# Designing an antibody Fv against a Nostoc PAS domain

A loop cysteine flanked by two acidic residues marks this site on a PAS domain-containing protein from Nostoc. The binder is an antibody Fv. All structures and binding outcomes below are computational predictions, not measurements.

Target sequence: MVNVQARLREEYKRYQDLFEFIPNAYLVSDIQGKIQSANRASATLFNLQQRFLVNKPLVCFIAVEERQTFRCQLNQMHRSECDYMQEWILRIQPRDCEPFEAAITVAPIRDVKGNLTGLRWMVRDIHHV

Starting Fv: VH: QVQLQESGPGLVAPSQSLSITCTVSGFSLTDYYINWVRQPPGKGLEWLGMISYDGSTSYNSALKSRLSISKDNSKSQVFLKMNSLHTDDTARYYCARFRRHFFLYWGQGTTLTVSS VL: DIVLTQSPASLSASVGETVTITCRASGNIEYFLAWYQQKQGKSPQLLVYSADRLKDGVPSRFSGSGSGTQYSLKINSLQPEDFGSYYCQHYEDGIVTFGGGTKLEIK

The predicted pose of the binder on its target:
Amino acid sequence: MVNVQARLREEYKRYQDLFEFIPNAYLVSDIQGKIQSANRASATLFNLQQRFLVNKPLVCFIAVEERQTFRCQLNQMHRSECDYMQEWILRIQPRDCEPFEAAITVAPIRDVKGNLTGLRWMVRDIHHV
Amino acid sequence: QVQLQESGPGLVAPSQSLSITCTVSGFSLTDYYINWVRQPPGKGLEWLGMISYDGSTSYNSALKSRLSISKDNSKSQVFLKMNSLHTDDTARYYCARFRRHFFLYWGQGTTLTVSS
Amino acid sequence: DIVLTQSPASLSASVGETVTITCRASGNIEYFLAWYQQKQGKSPQLLVYSADRLKDGVPSRFSGSGSGTQYSLKINSLQPEDFGSYYCQHYEDGIVTFGGGTKLEIK
Repeated sequence: MVNVQARLREEYKRYQDLFEFIPNAYLVSDIQGKIQSANRASATLFNLQQRFLVNKPLVCFIAVEERQTFRCQLNQMHRSECDYMQEWILRIQPRDCEPFEAAITVAPIRDVKGNLTGLRWMVRDIHHV
Repeated sequence: QVQLQESGPGLVAPSQSLSITCTVSGFSLTDYYINWVRQPPGKGLEWLGMISYDGSTSYNSALKSRLSISKDNSKSQVFLKMNSLHTDDTARYYCARFRRHFFLYWGQGTTLTVSS
Repeated sequence: DIVLTQSPASLSASVGETVTITCRASGNIEYFLAWYQQKQGKSPQLLVYSADRLKDGVPSRFSGSGSGTQYSLKINSLQPEDFGSYYCQHYEDGIVTFGGGTKLEIK
């Protein structure tokens, strides 16, 4: 009993470490795009510490001229079970630094009944060399 | 080629005002933040303030009452103004281009001496 | 505001030695730390950003590490050109902070 619980906690910590230290920028949000978790690479990419990223709407990091488009696409994902875009090419405005073109992959998180409960995001700087 | 070059008066009397100009080339001030950093002789680096691409500013709280940063995008110039100079303001003054949370490009610096 | 405390303030070492400089933050800075080298009479130069990412062109004998409030810059196999001053730097919400510096002298 106790040994099984301890091994489960160790396994959970391993998954947490993998998410945190993977070089790709990954975020998890609610269905409205409010950030619930963000790894270290995300903090670097958005130029804001992880603790300040959590609870912010992802739209805050989309360039102003593209925010309405982003909101419309997000609403369509909420209302539909259609295929998800492999990538969206959007201009990202990080905190207090220059904007960049990004490839954004979005995937739904669904419960066993198929209801949308959240979103997974992968963000990549297209011009990173 | 990204370059920053500071120019200033060199020598100023106490209680007077300072104006230092940072002239940039190879990039637009509408795209980047510019920061001012100083270094007294034999001492460490002290951040003074920054001006964002949209013109908003942030200052070192200990010096805020005496500092003003402004820019002229069309002339590619950023200006540092400091009032009520004291001998402790003697330092080398740098402008630097901020990228995310670090400084990749620095000017050579210009020396200001505050002396009677 | 975050305060950065560097140690040691000065350090003497021989060519070929390995040295470590530390930077402690007054609060969790979550890898938002950079390291600079400044040679006498020159502007600071970036070595490491985001705590452990080496700037292109910096020799691999330099490395950064750390998390939370504790960060380090390590120089393996010290070379004559490595002497000078080293600074850590943090950025948070429009405020930039520098550590007090570490002067590295070659014996």

Numbering is sequential along each chain. Binder residues carry HC (heavy chain) or LC (light chain); unprefixed residues belong to the target.

Initially, the HC loops and LC Tyr91 meet the Asp96–Cys97–Glu98 loop, while other LC residues cover Arg40 and the stretch from Ala43 to Phe52. This Fv is the first working design, and each variant is made from and compared with the working design of the moment.

## Variant 1

With HC p.Phe98Val, HC p.Arg100Leu and LC p.Glu92Asp, predicted binding is diminished. No reliable complex emerges. Leucine cannot reproduce the salt bridge from HC Arg100 to Asp125, and aspartate may be too short for the contacts of LC Glu92 with Gln49 and Arg51. HC Phe98 only grazes the target. The starting design stays.

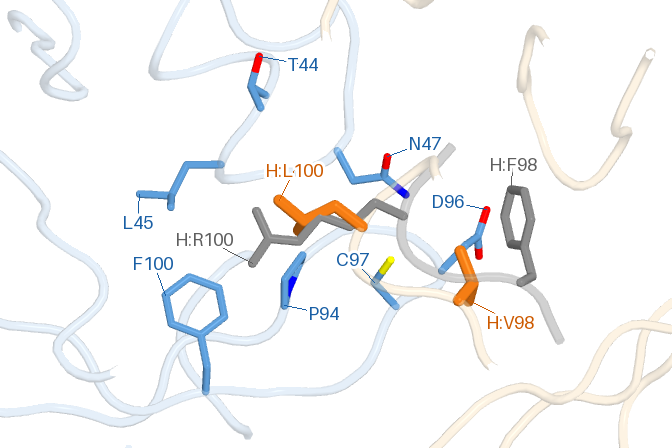
HC p.Arg100Leu and HC p.Phe98Val near Leu45, Cys97 and Phe100, with old side chains gray, new ones orange and target residues blue. The close-ups each come from a single predicted structure, whose polar contacts are dashed; some don't hold up in repeat predictions, and the text doesn't count them.

## Variant 2

The HC p.Tyr53Leu, HC p.Arg100Gly, LC p.Phe32Tyr variant is predicted to engage the target less strongly than the working design. Its placement is uncertain, and it is dropped. Glycine removes the side chain that reaches Cys97 and Asp125, while tyrosine adds a hydroxyl where LC Phe32 fits against Ala43 and Asn47–Gln49. Either could matter more than changing the peripheral HC Tyr53.

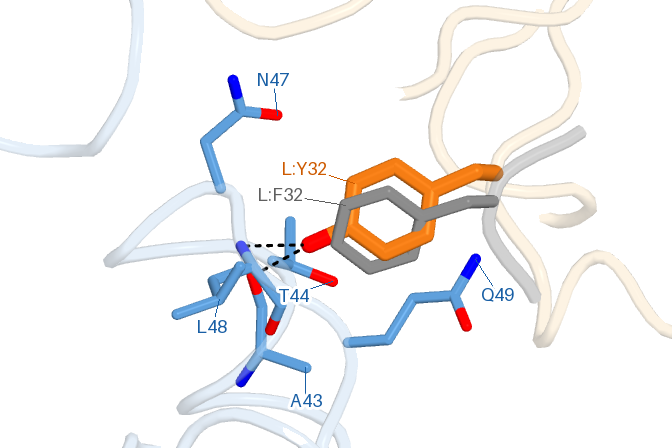
LC p.Phe32Tyr beside Ala43, Asn47, Leu48 and Gln49.

## Variant 3

For HC p.Phe98Met with LC p.Phe32Ile, predicted affinity falls. Both mutations replace a ring with an aliphatic side chain, and LC Phe32 has the more extensive target contacts. Without a dependable model of the complex, however, the cause remains open. The pair is set aside.

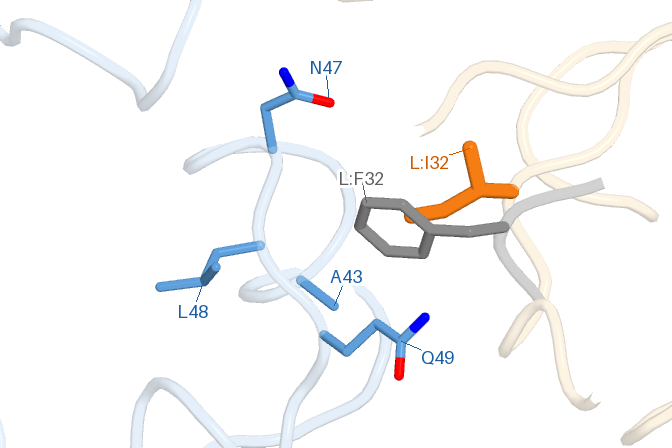
LC p.Phe32Ile beside Ala43, Asn47, Leu48 and Gln49.

## Variant 4

Under HC p.Arg100Phe, LC p.Phe32His and LC p.Tyr91His, computed affinity moves downward. Again no binding geometry is convincing. The Asp125 salt bridge becomes impossible, LC position 32 turns more polar, and histidine may not reach Asp96 to hydrogen-bond as LC Tyr91 does. Nothing is retained.

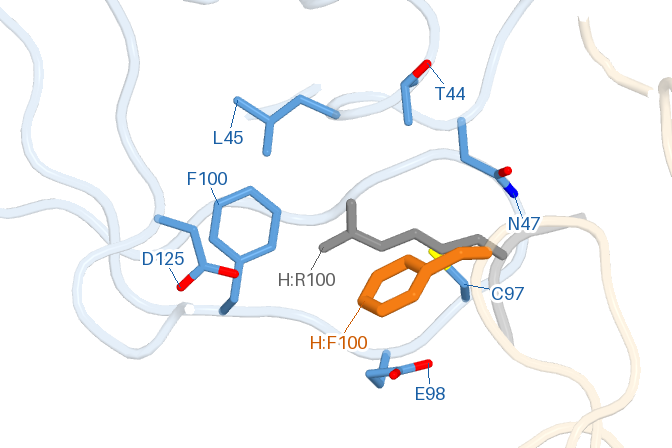
HC p.Arg100Phe, overlaid on the earlier design's pose, near Cys97, Phe100 and Asp125.

## Variant 5

Combining HC p.Arg99Tyr, HC p.His101Asn and LC p.Gly94Arg improves predicted binding greatly. In CDR-H3, HC Asn101 preserves a hydrogen bond to Asn47. In CDR-L3, LC Arg94 rests against Asp96, which glycine hardly reached, plausibly adding favorable charge beside the acidic loop.

Yet HC Tyr99 gives up the salt bridge to Glu98, HC Tyr32 loses its packing there, and LC Glu30 no longer pairs with Arg51. The contacts alone do not explain so large a gain. All three mutations enter the working design.

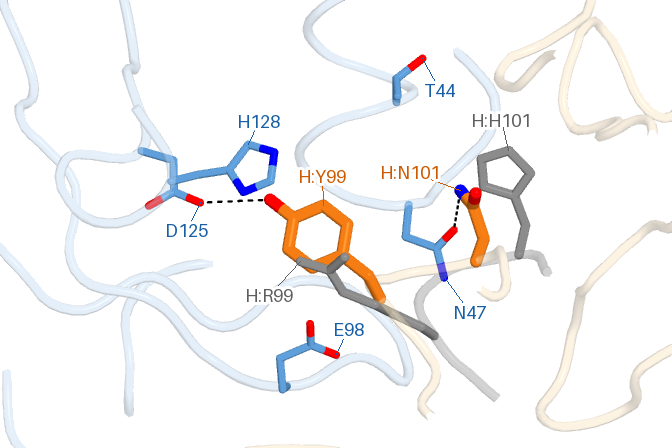
HC p.Arg99Tyr and HC p.His101Asn with Thr44, Asn47, Glu98 and Asp125.

## Variant 6

The predicted interface for HC p.Asp31Glu with LC p.Glu30Asp is about as good as that of the working design. Both mutations preserve charge and alter only length. HC position 31 still just brushes Glu98, while LC Asp30 sits more closely against Gln49. Neither is adopted here.

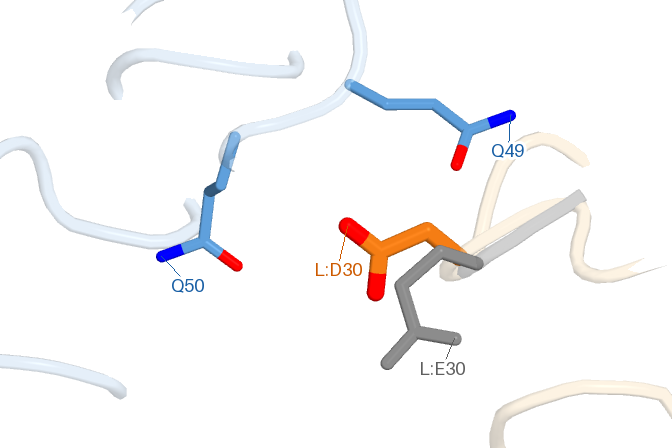
LC p.Glu30Asp beside Gln49 and Gln50.

## Variant 7

With LC p.Glu30Asp and LC p.Phe32Ile, predicted binding is enhanced. In CDR-L1, LC Asp30 packs against Gln49 and Gln50 and hydrogen-bonds to the Gln50 backbone. LC Ile32 keeps Ala43, Thr44 and Asn47 but releases Leu48 and Gln49. Elsewhere, HC Asn101 gains a hydrogen bond to the Thr44 backbone, LC Ser50 meets Thr44, and LC Lys55 meets Val129.

The smaller side chains may let the Fv settle closer to the helix. Both have appeared before without benefit, so their value seems to depend on context. Both are carried forward.

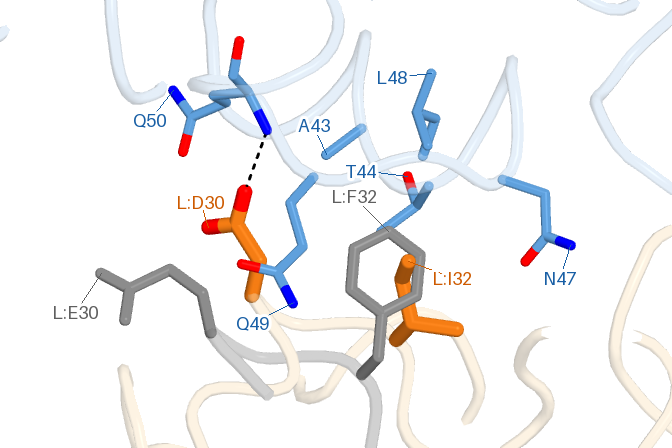
LC p.Phe32Ile and LC p.Glu30Asp with Ala43, Thr44, Asn47, Gln49 and Gln50.

## Variant 8

The HC p.Tyr32Phe, HC p.Leu104Gly, LC p.Ile32Leu variant is expected to bind far less strongly than the working design. It yields no trustworthy complex and is discarded. The mutations remove a hydroxyl near Glu98 and shift the branching of the side chain against Ala43 and Thr44. HC Leu104 scarcely contacts Val129, but glycine could loosen CDR-H3 itself.

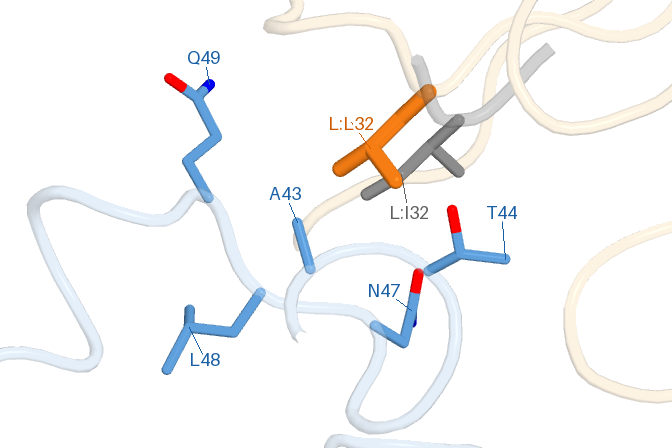
LC p.Ile32Leu beside Ala43, Thr44 and Asn47.

## Variant 9

For HC p.Phe98Met with LC p.Asp56Asn, predicted affinity rises. HC Met98 remains marginal to Glu98. LC Asn56, in CDR-L2, keeps the backbone-to-backbone hydrogen bond with Val129 but loses packing against it. These contacts do not account for the gain, although removing a negative charge near the target's C-terminus might help. Both mutations join the working design.

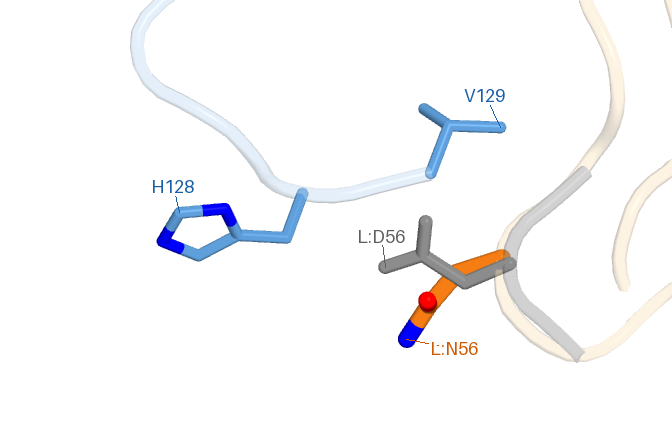
LC p.Asp56Asn beside His128 and Val129.

## Variant 10

Under HC p.Tyr32Lys and LC p.Tyr31Asp, computed affinity hardly moves. HC Lys32 adds a salt bridge to Glu98, LC Asp31 replaces packing on Arg40 with a salt bridge, and the LC Gly66 backbone also bonds to Arg40.

Meanwhile, LC Asp52 loses its own bridge to Arg40, HC Arg100 loses a backbone hydrogen bond with Glu98, and LC Asp30 stops packing on Gln50. The new interactions appear to replace existing ones, and the working design stays.

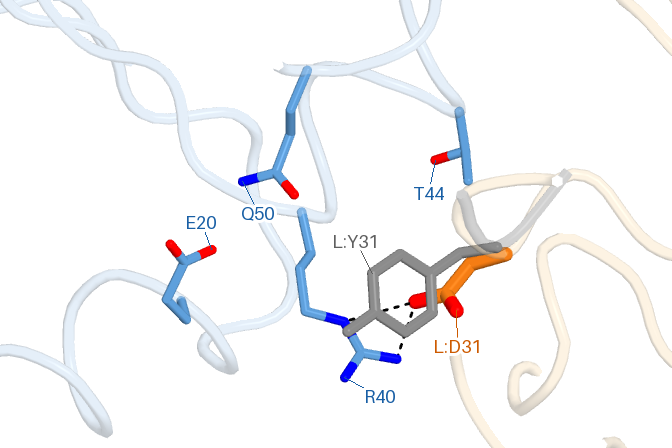
LC p.Tyr31Asp with Glu20, Arg40, Thr44 and Gln50.

## Variant 11

Combining HC p.Met98Gly, HC p.Asn101Glu and LC p.Tyr31Phe worsens predicted binding. LC Phe31 still lies against Arg40, but HC Glu101 loses the hydrogen bonds to Thr44 and Asn47. Unlike asparagine, a carboxylate cannot donate to a backbone carbonyl.

HC Gly98 makes no lasting contact and may add flexibility. Backbone hydrogen bonds from HC Tyr33 to Asp96 and HC Arg100 to Glu98 also disappear, although HC Tyr99 gains packing on Phe100. The variant is dropped.

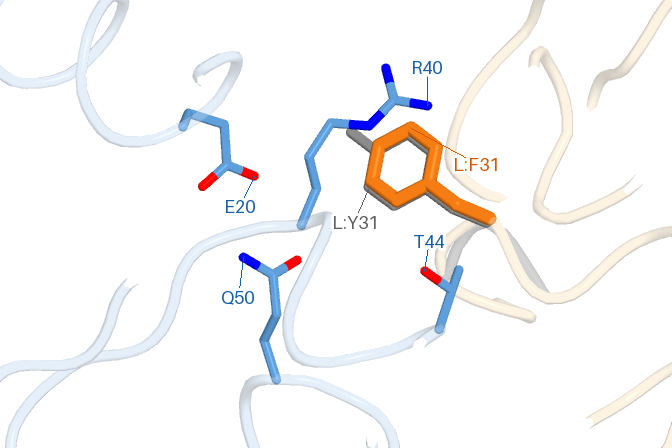
LC p.Tyr31Phe with Glu20, Arg40, Thr44 and Gln50.

## Variant 12

The modelled interface for LC p.Asp30Gln with LC p.Tyr31Gln roughly equals that of the working design. LC Gln30 keeps the aspartate's contacts, adds a hydrogen bond to Gln50 and reaches Ala43, which LC Ile32 relinquishes. LC Gln31 both packs against and hydrogen-bonds to Arg40. Hydrogen bonds at a protein surface compete with water, which may explain the lack of gain. Neither mutation is kept.

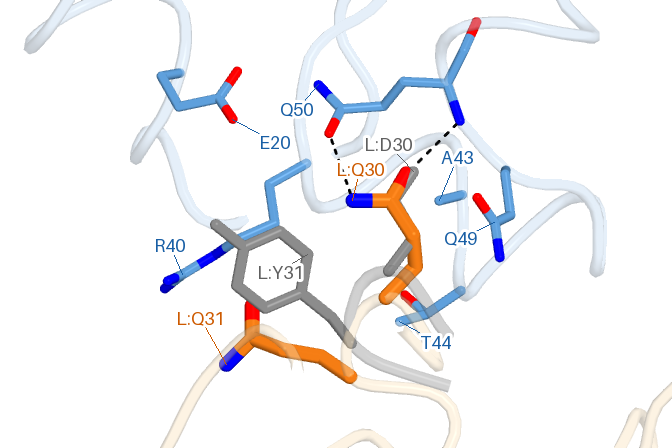
LC p.Asp30Gln and LC p.Tyr31Gln with Arg40, Ala43, Gln49 and Gln50.

## Variant 13

With HC p.Arg100Pro and HC p.Phe102Tyr, predicted binding is sharply diminished. No credible complex forms, and the variant is discarded. HC Arg100 packs against Leu45 and Phe100, forms a backbone hydrogen bond with Glu98 and pairs with Asp125. Proline lacks its reach and charge and constrains the loop. That is the likelier cause, although the hydroxyl added to HC Phe102 near Val129 may contribute.

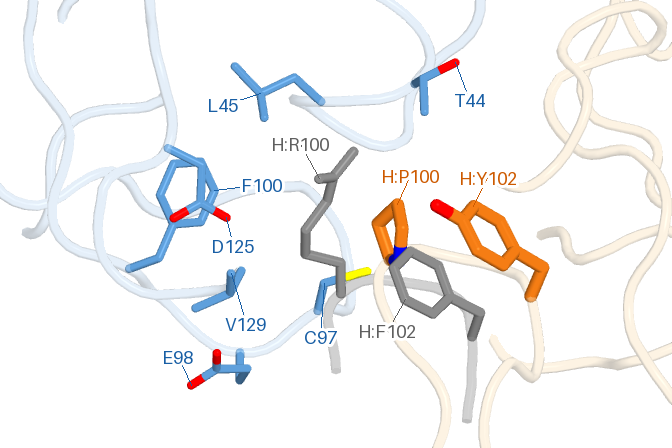
HC p.Arg100Pro and HC p.Phe102Tyr with Leu45, Glu98, Phe100, Asp125 and Val129.

## Variant 14

The HC p.Tyr32Lys, LC p.Arg94Lys variant is predicted to bind about as strongly as the working design. LC Lys94 preserves both positive charge and packing at Asp96. HC Lys32 trades packing for a salt bridge to Glu98, which HC Tyr33 now touches. As in variant 10, HC Arg100 loses its backbone hydrogen bond there, suggesting another even exchange. The working design stays.

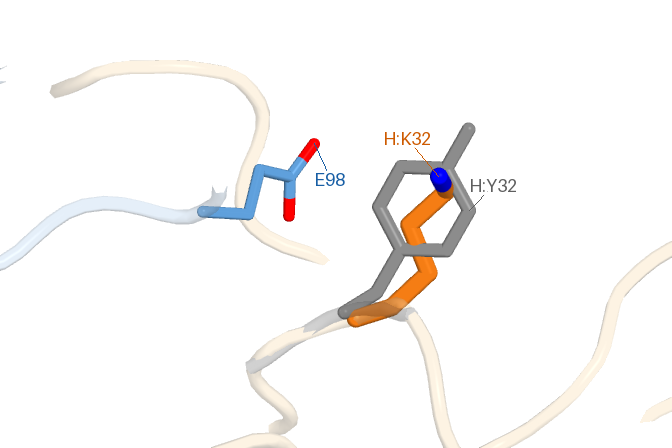
HC p.Tyr32Lys beside Glu98.

## Variant 15

For LC p.Tyr49Ala with LC p.Asp93Tyr, predicted affinity falls steeply. LC Tyr93 removes a like-charge approach to Asp96 but only skims Phe52, Arg95 and Asp96. Alanine abolishes the packing of framework residue LC Tyr49 on Val129, a loss that may outweigh any electrostatic relief. The effects cannot be separated, and neither mutation is retained.

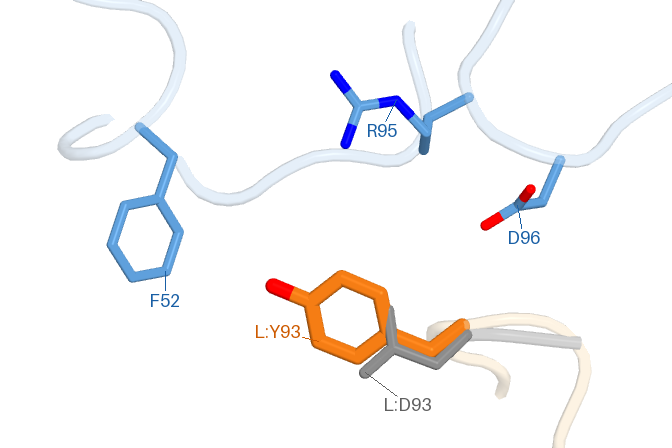
LC p.Asp93Tyr with Phe52, Arg95 and Asp96.

## The final design

Variant 9 is the best overall, with a confidently modelled interface and far better predicted binding than the start. It carries HC p.Phe98Met, HC p.Arg99Tyr, HC p.His101Asn, LC p.Glu30Asp, LC p.Phe32Ile, LC p.Asp56Asn and LC p.Gly94Arg.

Final Fv: VH: QVQLQESGPGLVAPSQSLSITCTVSGFSLTDYYINWVRQPPGKGLEWLGMISYDGSTSYNSALKSRLSISKDNSKSQVFLKMNSLHTDDTARYYCARMYRNFFLYWGQGTTLTVSS VL: DIVLTQSPASLSASVGETVTITCRASGNIDYILAWYQQKQGKSPQLLVYSADRLKNGVPSRFSGSGSGTQYSLKINSLQPEDFGSYYCQHYEDRIVTFGGGTKLEIK

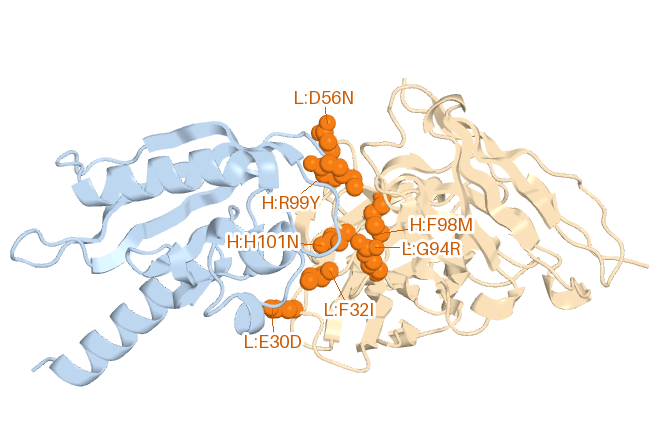
The final complex, with the target pale blue, the binder pale orange and side chains that differ from the start as orange spheres.

## What this target favors

The predictions favor arginine at HC position 100, long enough to pack against Leu45 and Phe100 while pairing with Asp125. Every variant replacing it fares worse, although each carries other mutations. Beside it, HC Tyr99 hydrogen-bonds to Asp125 and His127 in the final model, and a neutral amide at HC position 101 suits Thr44 and Asn47.

The acidic loop accommodates HC Tyr33 and LC Tyr91, with arginine or lysine at LC position 94. Across the site, the models favor compact LC Ile32 against Ala43 and Thr44, together with a polar LC residue 30 that bonds to the Gln50 backbone. Val129 is met by the rings of LC Tyr49 and HC Phe102 and the backbone of LC Asn56.

Extra salt bridges to Arg40 or Glu98 bring no predicted gain when existing bonds give way. The predictions argue against combinations that put glycine or proline into CDR-H3, place an acid at HC position 101, or remove the ring that LC Tyr49 lays against Val129.